Client: This is the target, an ABM domain-containing protein from Alphaproteobacteria: MESLKNITILRARPGLEEVLGRELERLVQPCRAAIGCLQYRVHKSEDEAGVWCIYETWRSRQDLRDNLRHARMEGYFNVLRHLAEPKFELLTFSEVSTLPAASNVTRPARWRSLPHSTRAQAHRPT

This is the starting nanobody: QVQLVESGGGLVQPGGSLRLSCVASGFTFNDASINWFRQAPGKEREFVAGVLTVYDVTYYADSVKGRFTVSRDDAKNTVYLQMNSLKPEDTGVYYCKRIDRDTYEILWGQGTQVTVSS

Folding the sequences together gives this model.
């Protein structure tokens, strides 16, 4: 069964670096108890003070959505917005690496020349 | 029954001061997020100021920094908003909001009117 990975990167507002981390930790147990949560881990950046990463694994996208729609999340996000800078990254991934390197690798991939970069498209405001 | 009751609103001239109170009944502020919001006619509620009680961390909207101060009296189960140097732009209904830190349930008060006018 394919699992879904979710990565959230947050930056604390100045002076709240450790407070943000403690608040992120408070959600660990409730989220680990949520239906479909396979992993929920909070990480502190070793490179930049006040940067935190939440790594989550979910059984399905629906289980992730159900957790994000849980009544606790509105209140939780209302608290976090005062502790973290408003710009944050939330990215969802499917794993593409497999174990078949131990079972079967029929031929090596070949790198092709990278395509010429296209000029960035102008953003449309929403 | 749990509730929040705001008081202390009124009519004041520009440059004046008011102190709002938010009194909790049916629970204590021992580990809560207590926030003040305001709503001007025809506009959405906007965040003003708040406190995360367990850390005694206060935070303010940019529009009120330096003019407004959040404080509390745990014995009276009350959070205050001291509003100084009031401007007409501060006019609105001021609401107290509590977020429970275990359940993250949101509770709103009924609001108190603040009018800043010549």
């Amino acid at each position: 069964m394919e699992s879904l990975k979710n990565i959230t990167i947050l930056r604390a507002r100045p002076g709240l670096e450790e407070v943000l981390g403690r608040e992120l930790e408070r959600l660990v147990q409730p989220c680990r108890a949520a239906i479909g949560c396979l992993q929920y881990r909070v990480h502190k950046s070793e490179d930049e003070a006040g940067v935190w990463c939440i790594y989550e694994t979910w059984r399905s996208r629906q289980d992730l959505r159900d957790n994000l729609r849980h009544a606790r999340m509105e209140g939780y996000f209302n608290v976090l917005r005062h502790l973290a800078e408003p710009k944050f990254e939330l990215l969802t991934f499917s794993e593409v690496s497999t174990l078949p390197a131990a079972s079967n690798v029929t031929r090596p991939a070949r790198w092709r020349s990278l395509p010429h970069s296209t000029r960035a498209q102008a953003h449309r405001p929403t | 029954q749990v509730q929040l009751v705001e008081s202390g609103g009124g009519l004041v001239q520009p440059g004046g001061s008011l102190r709002l109170s938010c009194v909790a009944s049916g629970f204590t502020f021992n580990d809560a997020s207590i926030n003040w919001f305001r709503q001007a006619p025809g506009k959405e509620r906007e965040f003003v100021a708040g406190v995360l009680t367990v850390y005694d961390v206060t935070y303010y909207a940019d529009s009120v920094k330096g003019r407004f101060t959040v404080s509390r009296d745990d014995a009276k189960n009350t959070v205050y908003l001291q509003m100084n140097s009031l401007k007409p732009e501060d006019t609105g209904v001021y609401y107290c909001k509590r977020i429970d830190r275990d359940t993250y349930e949101i509770l709103w008060g009924q609001g108190t009117q603040v009018t800043v006018s010549s």

How does it sit?

Consultant: The structures and binding effects all come from a model, with nothing measured in the laboratory. Numbering runs sequentially along each chain.

The nanobody covers a mostly helical surface. Its Asp31 in CDR1 and Asp102 in CDR3 form salt bridges with target Arg26, while its Arg101 pairs with target Glu23. Other CDR3 residues lie along the target's stretch from Arg72 to Val79. CDR2 reaches target residues from Leu16 to Glu23 and from Val79 to Leu83, and framework Phe47 rests against target His82.

Client: What does asparagine in place of the binder's Lys97 do?

Consultant: Predicted affinity is higher. This CDR3 lysine hydrogen-bonds to target Asn78, whereas asparagine makes no lasting contact, so the contacts don't explain the gain. The mutant becomes the best design so far.

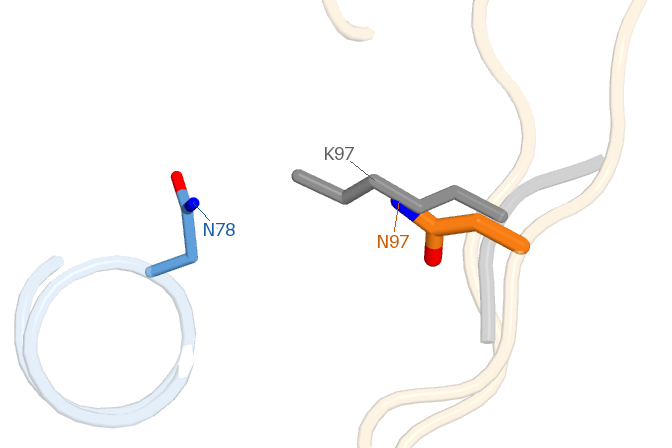
Asparagine (orange) in place of binder Lys97 (gray), with target Asn78 (blue). Only one of the repeated predictions is pictured each time, with dashes for its possible hydrogen bonds; a bond that most other predictions lack is treated as absent in the text.

Client: And adding aspartate in place of Tyr55, in CDR2?

Consultant: That mutant is predicted to bind more tightly. Tyrosine lies against target Val19, Arg22 and Glu23, hydrogen-bonding to the last. Aspartate keeps the Val19 contact and forms a salt bridge with Arg22, a charge pairing that plausibly helps. Binder Tyr104 also gains a hydrogen bond to Glu23, though binder Leu52 and Ile99 lose some packing. The best design so far now carries Asn97 and Asp55.

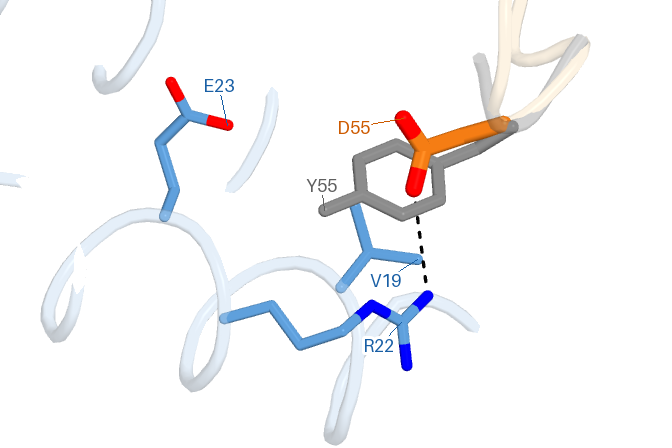
Aspartate in place of binder Tyr55, with target Val19, Arg22 and Glu23.

Client: What about phenylalanine in place of Tyr104, in CDR3?

Consultant: The predicted effect is negative. Tyrosine nestles among target Glu23, Arg26, Leu27, Arg72, Gly75, Tyr76 and Val79. Phenylalanine keeps much of that packing but has no hydroxyl to bond with Glu23, which probably accounts for the drop. Binder Asp102 also loses its salt bridge. Tyrosine stays.

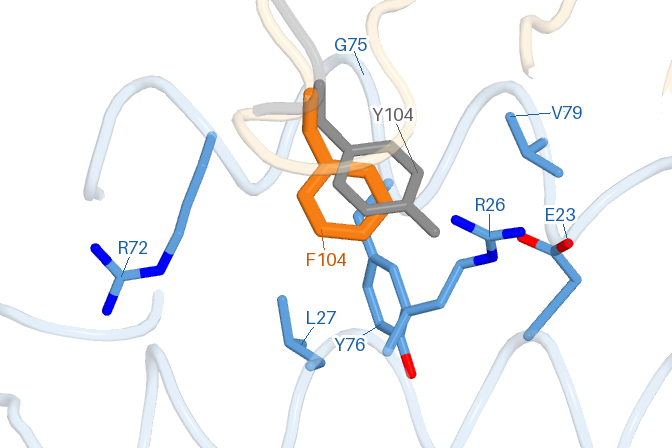
Phenylalanine in place of binder Tyr104, with target residues including Glu23, Arg26 and Tyr76.

Client: Threonine in place of Tyr59, in CDR2?

Consultant: Predicted affinity is about the same. Threonine still touches target His82 and adds a hydrogen bond to it, as do binder Ser33 and Asn35. However, binder Asp55 loses its hold on target Val19 and Arg22. The gains and losses may cancel, and the replacement is not kept.

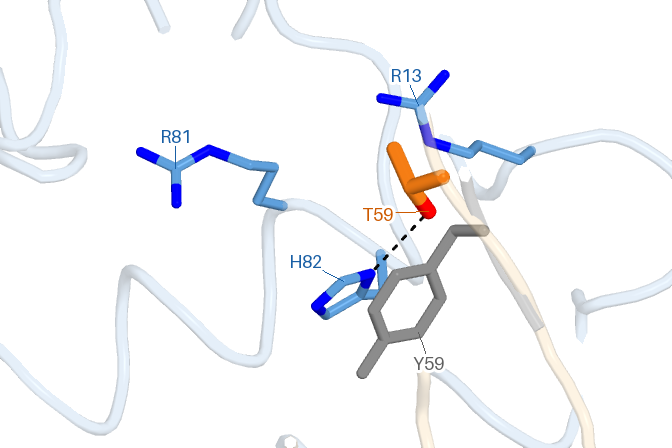
Threonine in place of binder Tyr59, with target Arg13, Arg81 and His82.

Client: How does tyrosine in place of Arg101, in CDR3, fare?

Consultant: It is far less likely to bind, by the model. Arginine forms a salt bridge with target Glu23, and has packing and a backbone hydrogen bond with target Arg26 despite their like charges. Tyrosine cannot supply that salt bridge, but the mutant has no reliable modelled position, so the cause is uncertain.

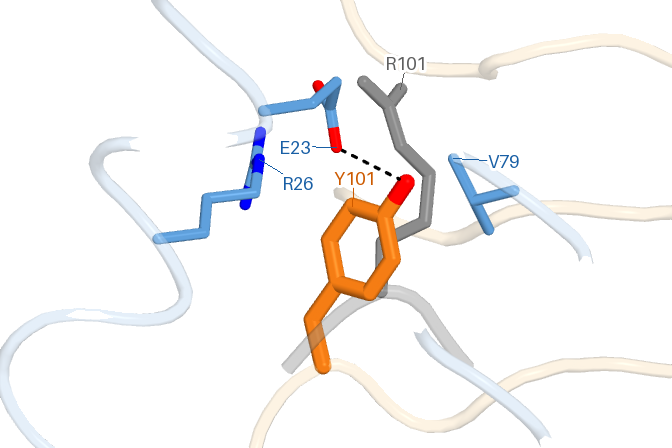
Tyrosine in place of binder Arg101, with target Glu23, Arg26 and Val79.

Client: Asparagine in place of Ser33, in CDR1?

Consultant: This is predicted to bind more weakly than the best design so far. Serine only grazes target Val79, while asparagine presses against it. A larger polar group may be a poor partner for that hydrophobic side chain, so extra contact need not help.

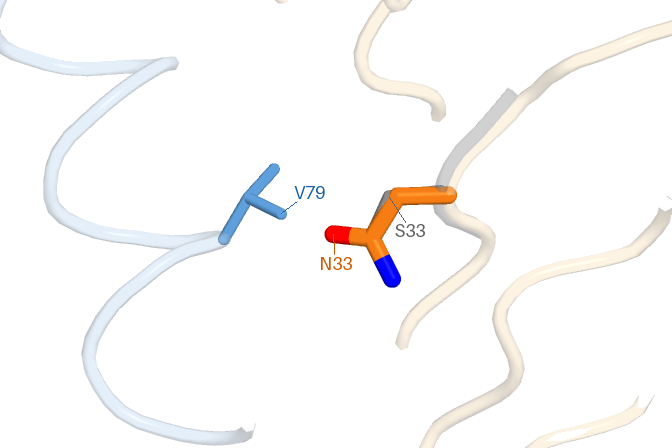
Asparagine in place of binder Ser33, with target Val79.

Client: What happens with glutamine in place of Tyr104?

Consultant: Predicted affinity is much lower. Of the ring's target neighbours, glutamine retains only Tyr76. Binder Ile99 also loses target Val79, and binder Asp102 its salt bridge. A flexible amide can hydrogen-bond, but apparently cannot stand in for the ring's broad surface.

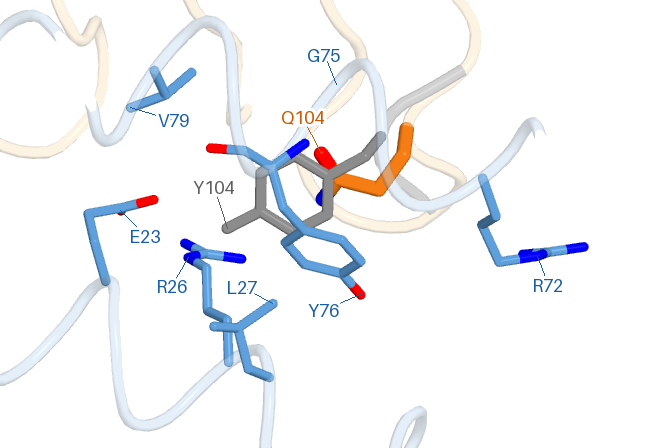
Glutamine in place of binder Tyr104, with target residues including Glu23, Leu27 and Tyr76.

Client: And threonine in place of Val57, in CDR2?

Consultant: The predicted effect is strongly negative. Valine touches target Leu16, whereas threonine meets Val19. Other contacts shift too: binder Leu52 leaves target Leu83, and binder Tyr104 loses its hydrogen bond to target Glu23. Threonine is close to valine in size, which suggests that its hydroxyl unsettles a hydrophobic patch.

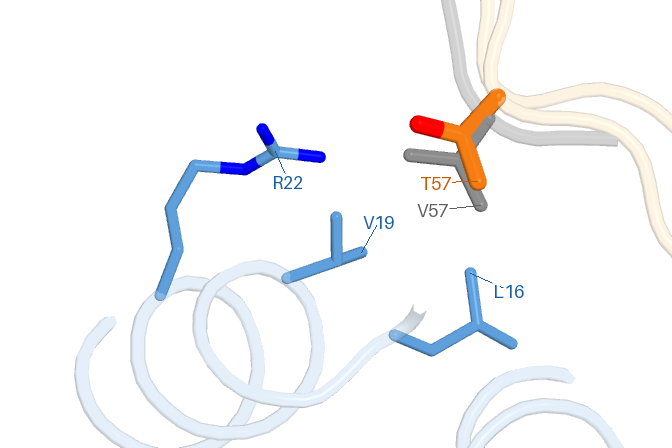
Threonine in place of binder Val57, with the old binder laid onto the new pose beside target Leu16, Val19 and Arg22.

Client: Glutamate in place of Tyr104?

Consultant: By the model, this mutant is much less likely to bind. No dependable arrangement emerges, so there are no new contacts to read. Removing the ring and putting a negative charge near target Glu23 could both be costly.

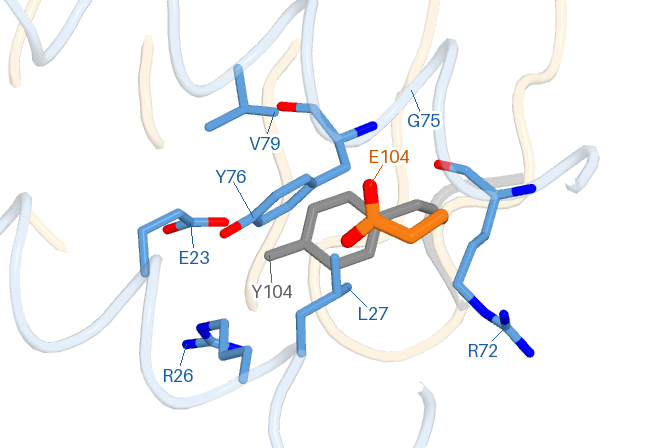
Glutamate in place of binder Tyr104, laid onto the earlier design's pose, with target residues including Glu23, Arg26 and Arg72.

Client: What about isoleucine in place of Tyr104?

Consultant: It is predicted to bind far more weakly. Isoleucine keeps target Arg72 and Tyr76 and reaches Pro30, but gives up tyrosine's other contacts, including the Glu23 hydrogen bond. Binder Asp102 again loses its salt bridge. Hydrophobicity alone seems insufficient without the long, flat ring.

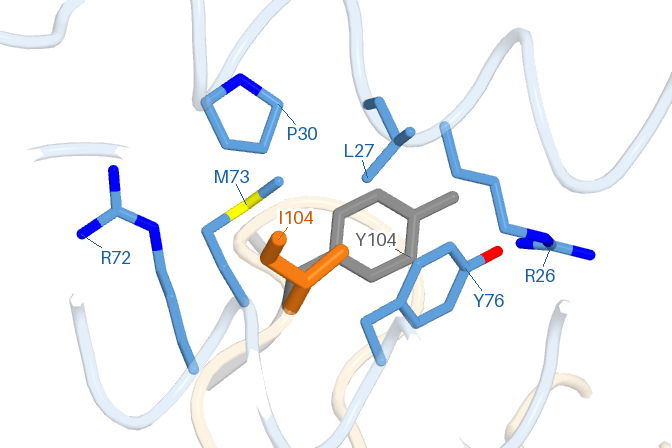
Isoleucine in place of binder Tyr104, with the old binder laid onto the new pose beside target residues including Pro30, Arg72 and Tyr76.

Client: Threonine in place of Asp31, in CDR1?

Consultant: Predicted affinity is lower. Aspartate's salt bridge with target Arg26 disappears, and neutral threonine finds no stable partner. The missing charge is the likely reason.

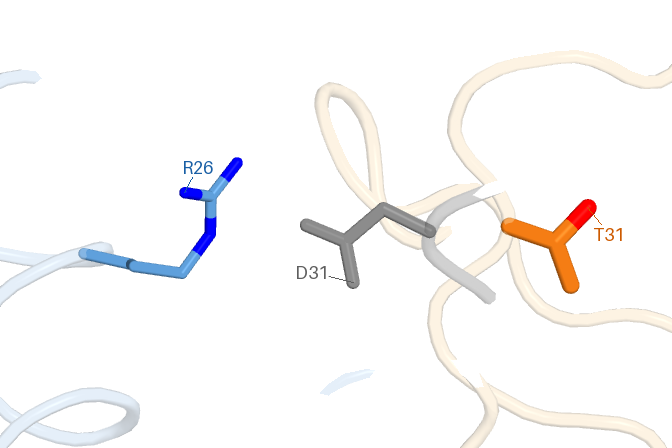
Threonine in place of binder Asp31, with target Arg26.

Client: And glutamate in place of Asp31?

Consultant: The predicted effect is roughly neutral. Glutamate preserves the salt bridge with target Arg26, suggesting that charge matters more here than length. The best design so far keeps aspartate.

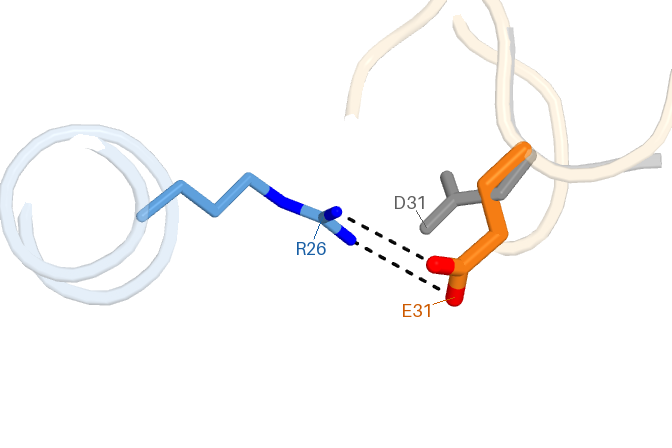
Glutamate in place of binder Asp31, with the old binder laid onto the new pose beside target Arg26.

Client: How about serine in place of Ile106, in CDR3?

Consultant: The model makes this mutant less likely to bind. Isoleucine leans on target Glu74 and Gly75, while serine, probably too small to cover that surface, has no persistent contact. Binder Asp102 and Tyr104 also lose interactions with target Arg26.

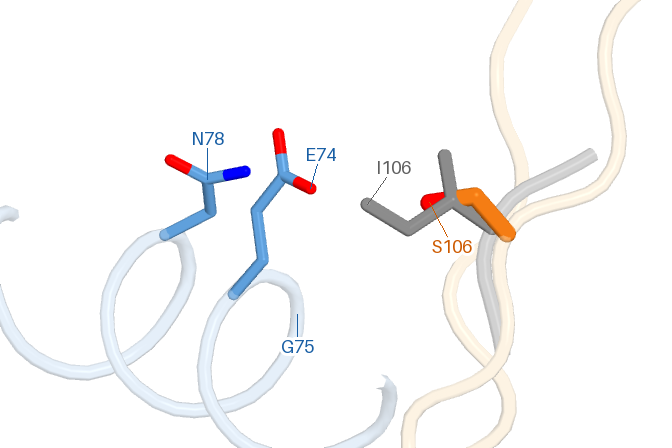
Serine in place of binder Ile106, with target Glu74, Gly75 and Asn78.

Client: Leucine in place of Arg101?

Consultant: Here the predicted effect is negative. Leucine fits against target Arg26 and Val79 but cannot pair with Glu23, and binder Tyr104 and Asp102 lose their polar links to the target. Hydrophobic packing seems to compensate only partly.

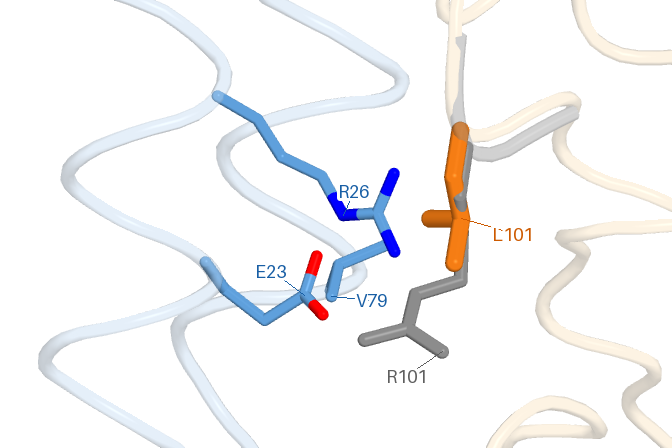
Leucine in place of binder Arg101, with target Glu23, Arg26 and Val79.

Client: And lysine in place of Arg101?

Consultant: Predicted affinity is far lower. The model cannot place this mutant with confidence, so no contacts explain why it fares worse than leucine. Positive charge alone is evidently not enough. Arginine's flat guanidinium group may fit beside target Glu23 and Arg26 in a way lysine's amine cannot.

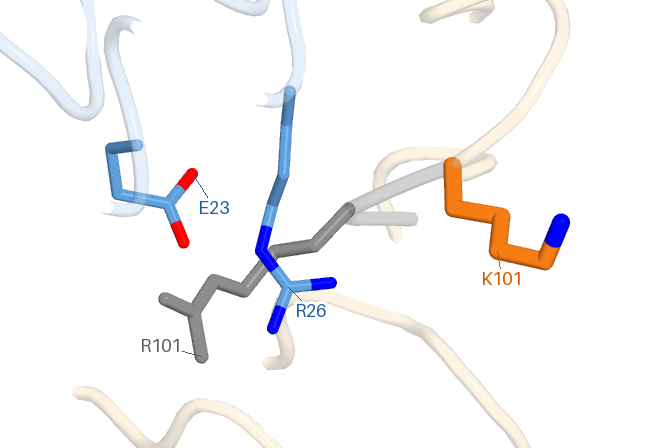
Lysine in place of binder Arg101, with target Glu23 and Arg26.

Client: Which design comes out best?

Consultant: The one with asparagine in place of Lys97 and aspartate in place of Tyr55. It is predicted to bind much more tightly than the start, with a confidently modelled interface: QVQLVESGGGLVQPGGSLRLSCVASGFTFNDASINWFRQAPGKEREFVAGVLTVDDVTYYADSVKGRFTVSRDDAKNTVYLQMNSLKPEDTGVYYCNRIDRDTYEILWGQGTQVTVSS

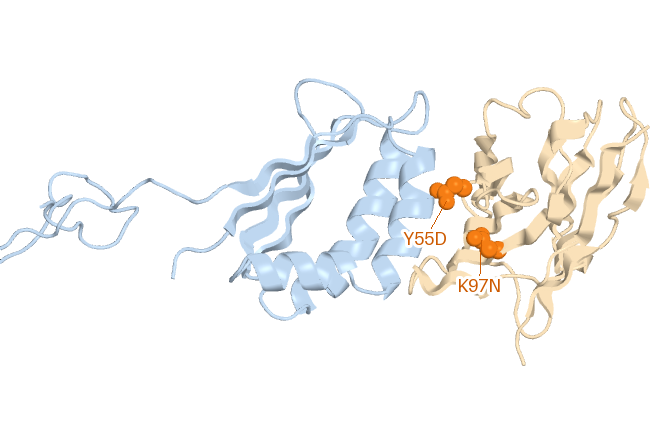
The final complex, with the target pale blue, the binder pale orange, and binder Asp55 and Asn97 as orange spheres.

Client: So what does this target want from a binder?

Consultant: The predictions favor a CDR3 built around Tyr104, whose ring lies among helical target residues while its hydroxyl bonds to target Glu23, and Arg101, which pairs with that same glutamate. They favor acidic side chains facing the target's arginines: aspartate or glutamate at binder position 31 for Arg26, and aspartate at 55 for Arg22. Binder Asp102 also pairs with Arg26, though no mutant tests it.

Elsewhere on the binder, they prefer hydrophobic Val57 and Ile106, serine over asparagine at 33, and asparagine over lysine at 97, while 59 accepts tyrosine or threonine. They argue against removing the charge at 31, making 57 or 106 polar, or exchanging Arg101 or Tyr104, even for close chemical relatives.